# Fitting an antibody to a sheet of mixed charges

How does a binder grip a surface where acids, bases and small greasy patches lie side by side? A charge that suits one neighbour may repel the next, and every buried polar group needs a replacement for the water it loses. That is the problem posed by this site, a set of strands and loops on a DUF4871 domain-containing protein from unclassified Bacillaceae.

The target sequence: MNIKWTSISLLFILAVSLLYGCSGEESWKPSETFTHDHLTLYGVEGTFGMVKVNGEADEPAFPVGQGRQYDLFFLGDSKEFGGATYTMMATHQGTEEAVQLYEGEIANNRSGAKLFLDEAGLWKISVTVDERPFASFIVEVDEK

The starting antibody Fv: VH: QVQLVQSGAEVKKPGSSVKVSCKASGYIFTYFDIHWVRQAPGQGLEWIGYIDPGIGDAEYNQKFKDKATITADESTNTAYMELSSLRSEDTAVYYCARWNGPSDYWGQGTLVTVSS VL: DIQMTQSPSTLSASVGDRVTITCSASSSVQVVHWYQQKPGKAPKLLIYTTTYLASGVPARFSGSGSGTEFTLTISSLQPDDFATYYCHQDLYLPNTFGQGTKVEVK

A model of the two together, with the target as the first chain:
Amino acid sequence: MNIKWTSISLLFILAVSLLYGCSGEESWKPSETFTHDHLTLYGVEGTFGMVKVNGEADEPAFPVGQGRQYDLFFLGDSKEFGGATYTMMATHQGTEEAVQLYEGEIANNRSGAKLFLDEAGLWKISVTVDERPFASFIVEVDEK
Amino acid sequence: QVQLVQSGAEVKKPGSSVKVSCKASGYIFTYFDIHWVRQAPGQGLEWIGYIDPGIGDAEYNQKFKDKATITADESTNTAYMELSSLRSEDTAVYYCARWNGPSDYWGQGTLVTVSS
Amino acid sequence: DIQMTQSPSTLSASVGDRVTITCSASSSVQVVHWYQQKPGKAPKLLIYTTTYLASGVPARFSGSGSGTEFTLTISSLQPDDFATYYCHQDLYLPNTFGQGTKVEVK
């Protein structure tokens, strides 16, 4: 009596396929930059932005193996961030383990972070504010 | 509450060296770079370099790469700048500073006078 | 290195005057910061990211510009505003400052 067993297995396979068929879980691409007050920022437009400062001319925005300071912008109309803390986590493409890049306090909707990324390639950066998800975006970490 | 307190004025002879300290308080020391800026008498501001106190990496203005050595000590929350082979044109006020967007914090400045 | 050139070098003005100081970069810097310095004191941040007032800075100060050309304006000069002003860029190494503009009593 193969029909009931194969029908159950086929329905299970179809159910699993439908759960997986909703999204392309593989193709990471760098998130688009945006302009905020004449400054080009990496992040999520209207929500969060960051820009490298004190870097060399023509170096990548996210250099591998190089510690760099980034100015952080906490955007949004009615958000109050005074005294809030943020945490920046990152996941390298091809791994599932997130590492903490930085944490700090927000003042005047701004902060700063020292980032050090030790592998080239695509990284997903996730920002939380007071332990709540705030922004997530993808950057490319390059040599030179 | 953030403070940067520098060591006192120094009078030095040509050829000697000096080490200026900058003690930080009121924040987590490793979270921000410490910059060094000089101002010769009657002159403008000139950036020397900075240090990342968390990993100990420093970046220098090319003009000062053979003059200045910038270091930090996490255990005392203190940044240092050593100037070597002093000459009369090294006479200046030297500031340490921490920048972050809407806020800046400067030490009070350290006058280094080089004269024979 | 990116050169920051301020104009004028010295400006004589009276209380109540509108004062304008310009800063030109030798190549694009996107944004600048402005500092005020009085004799014997450390610089103090006045405007950050071209247009934003630092905490406690009066509304008579404003900044504008983009790319290579930037302006600091004091809409009605007050006695406390006689000082030297510097523009600053920190996007690219080395950090560079303008040579300064001294605003003095006419």

Residues are numbered sequentially along each chain, without an antibody numbering scheme. Every structure and binding outcome here is computed, and nothing is measured.

At the start, heavy D33 and heavy D52 form salt bridges with target K114, while the light chain's CDR-L3 lies along target residues V53 to A57. Each round alters the working design, meaning the best so far, and is compared with it.

## The third loops and their neighbours

What happens with heavy G101→S / light L91→K? Predicted affinity increases greatly, and both changes enter the working design. In CDR-H3, the glycine only grazes target D71 and R110, whereas serine hydrogen-bonds to both. In CDR-L3, a loosely placed leucine gives way to a lysine whose backbone bonds to the backbones of target N54 and G55. Better polar pairing plausibly helps, but the pose also shifts, and this round cannot divide the credit.

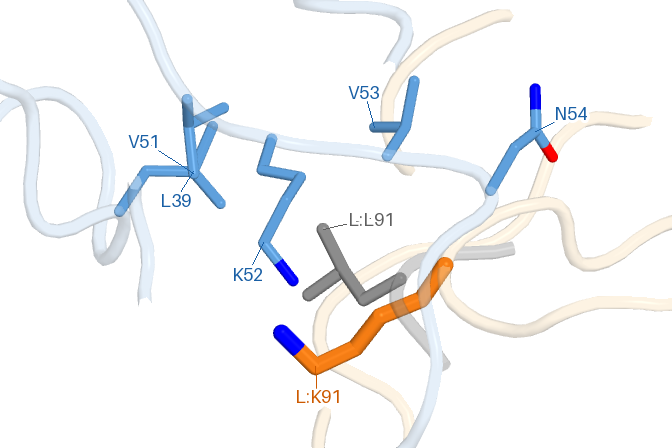
Light L91→K beside target L39 and V51 to N54, with the old side chain gray, the new one orange and target residues blue. Dashes in these pictures mark polar contacts in a single prediction; the description keeps to bonds found in a majority of the models.

How does heavy T30→Y / heavy W99→Y fare? It ranks worse. Heavy position 30, in CDR-H1, hardly reaches the target with either residue. The CDR-H3 tryptophan rests against target V53, Q69, G112 and A113, and tyrosine keeps only Q69 while adding a hydrogen bond to target D71. That bond may not repay the lost packing.

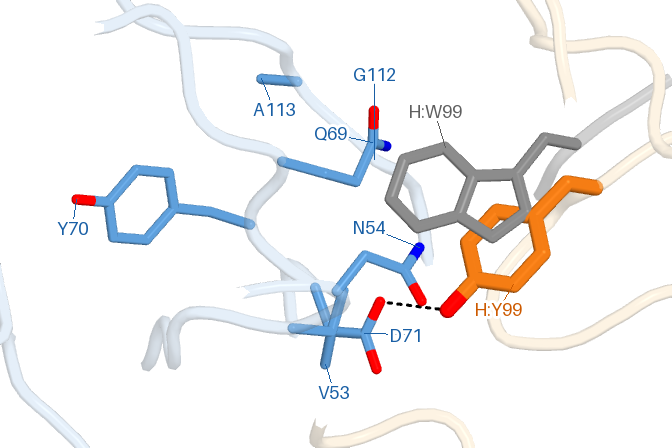
Heavy W99→Y among target V53, Q69, D71, G112 and A113.

What about light N95→Y alone? Computed binding goes down sharply. This CDR-L3 asparagine hydrogen-bonds to target N54. The tyrosine variant cannot be placed reliably on the target, so its contacts are unknown, though a large ring may fit poorly where a small amide sat.

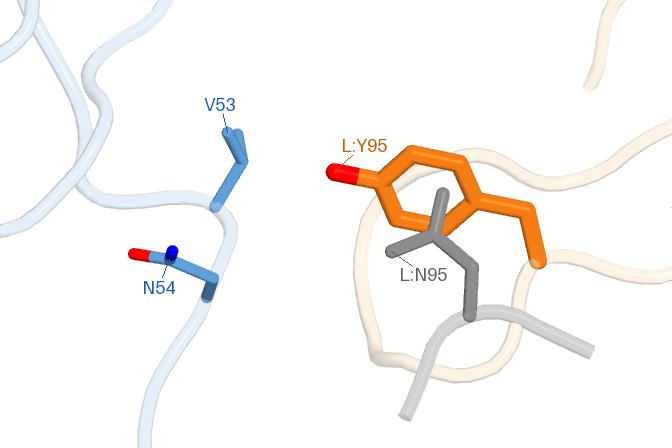
Light N95→Y near target V53 and N54.

## CDR-H2 and target K114

Does heavy D57→T make a difference? The predicted effect is strongly negative. The aspartate forms a salt bridge with target K114, and the neutral threonine finds no lasting partner. Losing the charge pair is a likely cause, although heavy Y31 also loses contacts with target T85 and E103.

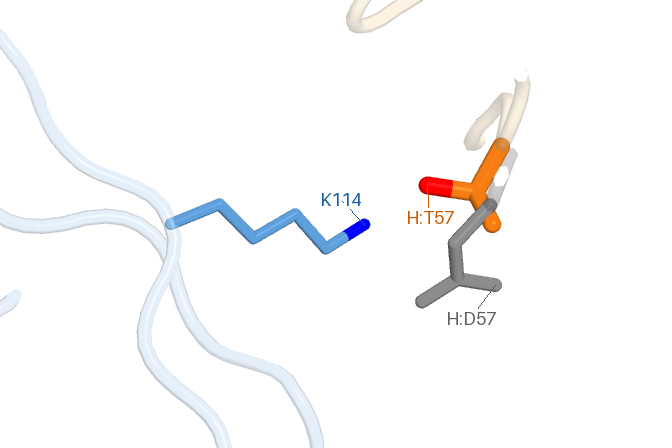
Heavy D57→T beside target K114.

Where does heavy D57→Y / light N95→L land? It ranks far worse. Tyrosine gives up the salt bridge and merely brushes target Q66. Leucine lies against target N54, but its side chain cannot hydrogen-bond. Heavy D33 gains a salt bridge to target K114, apparently too little compensation. Either lost polar contact could be responsible, or both.

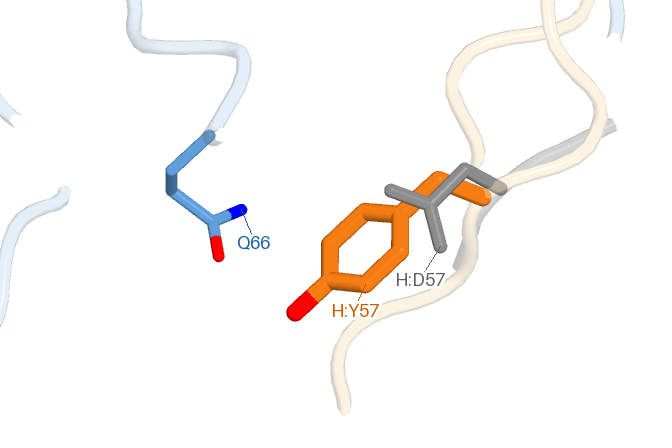
Heavy D57→Y near target Q66, with the old binder laid onto the new pose.

And heavy D57→T / light K91→L? Predicted affinity decreases. This time threonine hydrogen-bonds to target K114, still without the attraction of a negative charge. The restored leucine keeps both backbone bonds to target N54 and G55, so those bonds do not require lysine. The missing aspartate is the likelier cost.

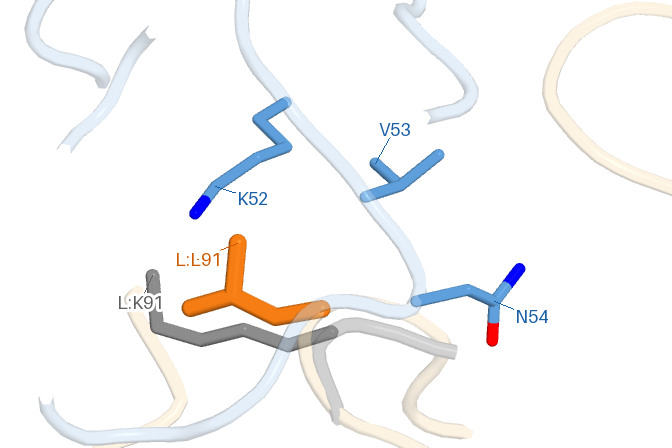
Light K91→L beside target K52, V53 and N54.

## CDR-H1 and the surrounding surface

What comes of heavy Y31→K / heavy W99→G? Computed binding stays about level, and the working design stands. The CDR-H1 tyrosine lies across target T85 and E103 to E105. Lysine instead hydrogen-bonds with target Y102 and E103 and forms a salt bridge with the latter. Glycine surrenders nearly all the tryptophan's packing, and the pose shifts. A gain and a loss may be cancelling.

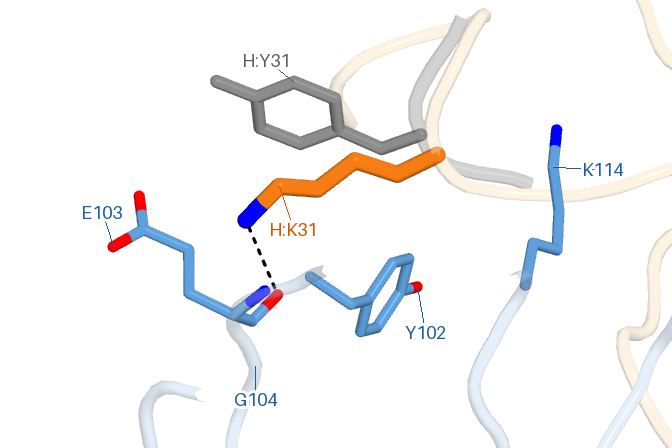
Heavy Y31→K near target Y102, E103, G104 and K114, with the old binder laid onto the new pose.

How about heavy F32→H / light D90→N? The predicted effect is roughly neutral, and neither change is kept. Heavy position 32 trades packing against target E105 for a hydrogen bond to target Y102. In CDR-L3, asparagine removes a negative charge near target D71, keeps the backbone bond to N54 and adds contact with V53. As the pose moves, heavy Y31 loses several contacts, which may offset that relief.

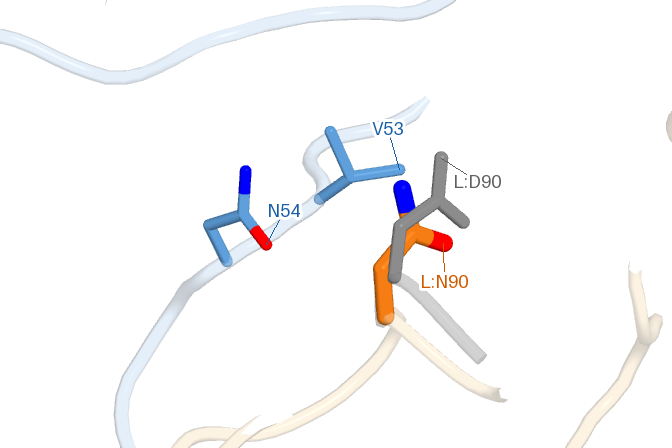
Light D90→N beside target V53 and N54.

What does heavy F32→H / light Y48→E do? This pair ranks worse. Histidine again bonds to target Y102 in a shifted pose. In the light framework, a tyrosine lying against target R110 becomes a glutamate that forms a salt bridge with it. An aromatic ring is a good partner for arginine's flat, charged end, and an exposed salt bridge may be worth less, though that change is not tested alone.

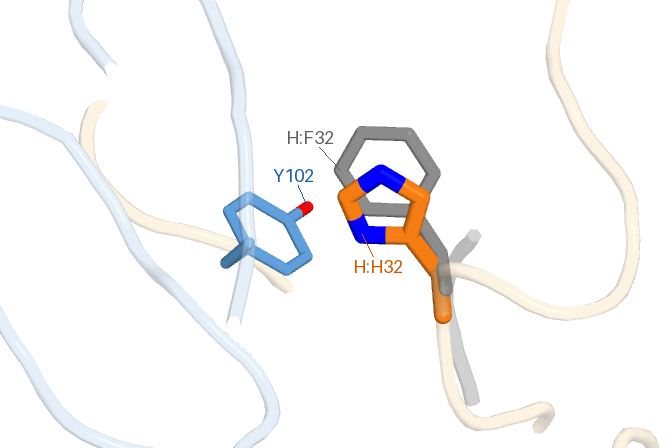
Heavy F32→H near target Y102, with the old binder laid onto the new pose.

What follows from heavy E59→W, in CDR-H2? Predicted affinity decreases steeply. The glutamate only skims target Q66 and R68, and tryptophan does no more with E56 and R68, so direct contacts explain little. Longer-range attraction to the arginine may matter, as may hydrogen bonds lost elsewhere, from heavy D33 to target Y102 and from heavy Y50 to target K114.

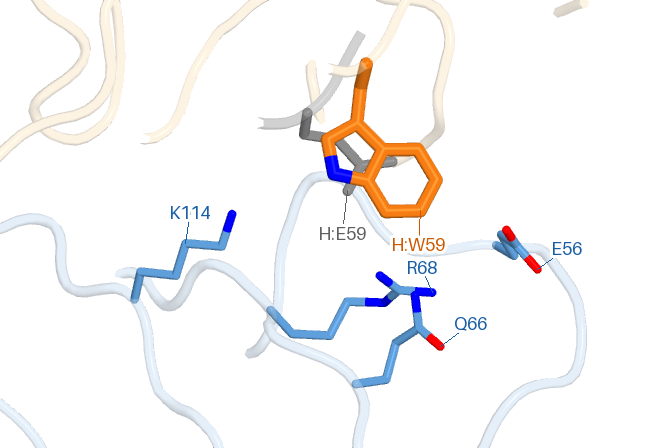
Heavy E59→W among target E56, Q66, R68 and K114.

How does heavy Y31→K behave by itself? Computed binding goes up, and the change joins the working design. Replacing the tyrosine's spread of contacts, lysine leans on target Y102, bonds to it through its own backbone, and hydrogen-bonds to the backbone of target E103. Nearby, target K114 gains a backbone bond from heavy T30 and a salt bridge from heavy D33, suggesting a better seated loop. The earlier tie now implies that removing heavy W99 cancelled this benefit.

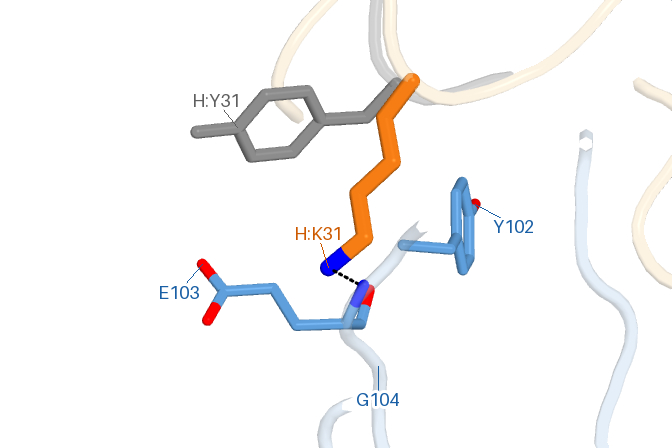
Heavy Y31→K beside target Y102, E103 and G104, with the old binder laid onto the new pose.

## The centre of the site and CDR-L1

What is the effect of heavy H35→L? It is predicted to be negative. This CDR-H1 histidine sits just within reach of target N54 and Q69, while leucine holds no consistent contact. Such faint contacts leave the cause unclear, but a polar side chain may be the better neighbour for two amides.

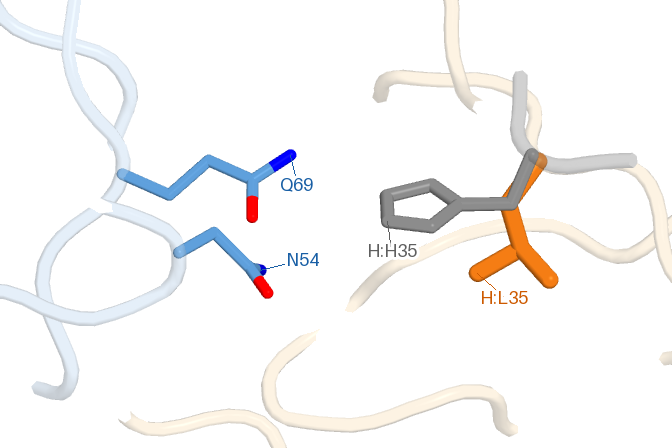
Heavy H35→L near target N54 and Q69.

Where does heavy W99→I / light Q30→L lead? The design ranks far worse. Tryptophan covers target V53, Q69 and G112 and hydrogen-bonds to Q69. The CDR-L1 glutamine rests on target L39 and bonds to the backbone of T40. Neither replacement keeps a stable contact, and heavy S101 loses its bonds to target D71 and R110. These branched hydrocarbons seem to lack both the reach and the polar atoms needed.

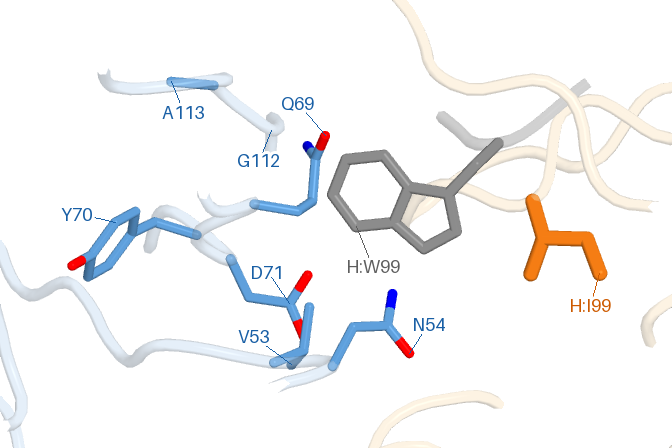
Heavy W99→I among target V53, Q69, D71, G112 and A113.

What about light V31→M / light D90→N? Predicted affinity increases, and both changes are kept. In CDR-L1, valine's packing against target L39 becomes methionine's glancing contact with L39, V51, V53 and D71. Asparagine again keeps the backbone bond to target N54, meets V53 and removes the like charge beside D71. Relief of repulsion is an attractive explanation, but the same change gave no net gain alongside heavy F32→H, so its partner appears to matter.

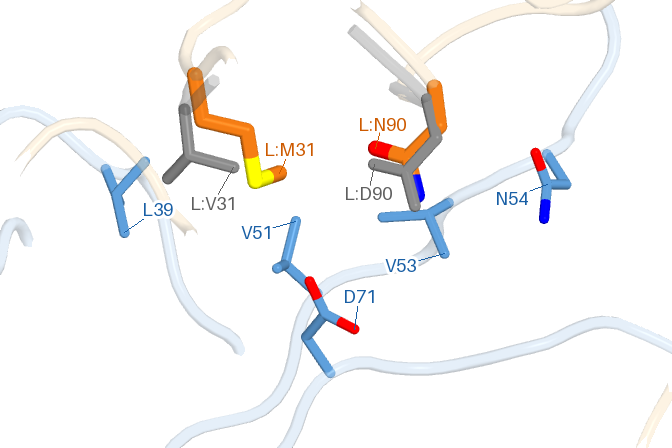
Light D90→N and light V31→M among target L39, V51, V53, N54 and D71.

## What this target wants

The best design carries heavy Y31→K / heavy G101→S / light V31→M / light D90→N / light L91→K. It ranks far better than the start, and its interface is predicted with confidence.

Its sequence: VH: QVQLVQSGAEVKKPGSSVKVSCKASGYIFTKFDIHWVRQAPGQGLEWIGYIDPGIGDAEYNQKFKDKATITADESTNTAYMELSSLRSEDTAVYYCARWNSPSDYWGQGTLVTVSS VL: DIQMTQSPSTLSASVGDRVTITCSASSSVQMVHWYQQKPGKAPKLLIYTTTYLASGVPARFSGSGSGTEFTLTISSLQPDDFATYYCHQNKYLPNTFGQGTKVEVK

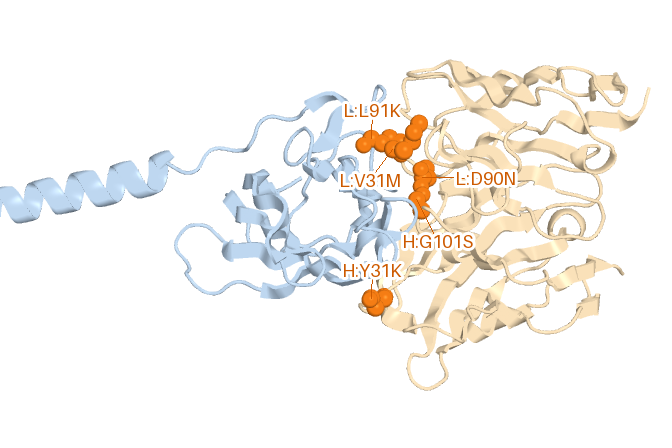
The final complex, with the target pale blue, the binder pale orange and side chains that differ from the start as orange spheres.

The predictions favor a CDR-L3 that follows target N54 and G55, with backbone bonds from light positions 90, 91 and 93 and a small amide at light 95. A neutral asparagine at light 90, paired with methionine at light 31, suits the area around target D71. Light Q30 supplies a hydrogen bond to the backbone of target T40, and target R110 is surrounded by light Y48, T49 and Y52 and heavy P102.

On the heavy chain, they favor lysine at 31 beside target Y102 and E103, and acids toward the target's bases: D33 and D52 for K114, and E59 for R68. Heavy D57, W99 and H35 are also worth keeping, as is S101, which arrived with light K91, although none is among the final model's main contacts.

They disfavor removing the acids at heavy 57 and 59, shrinking heavy W99, and putting hydrophobic or bulky residues in place of the polar side chains around target N54.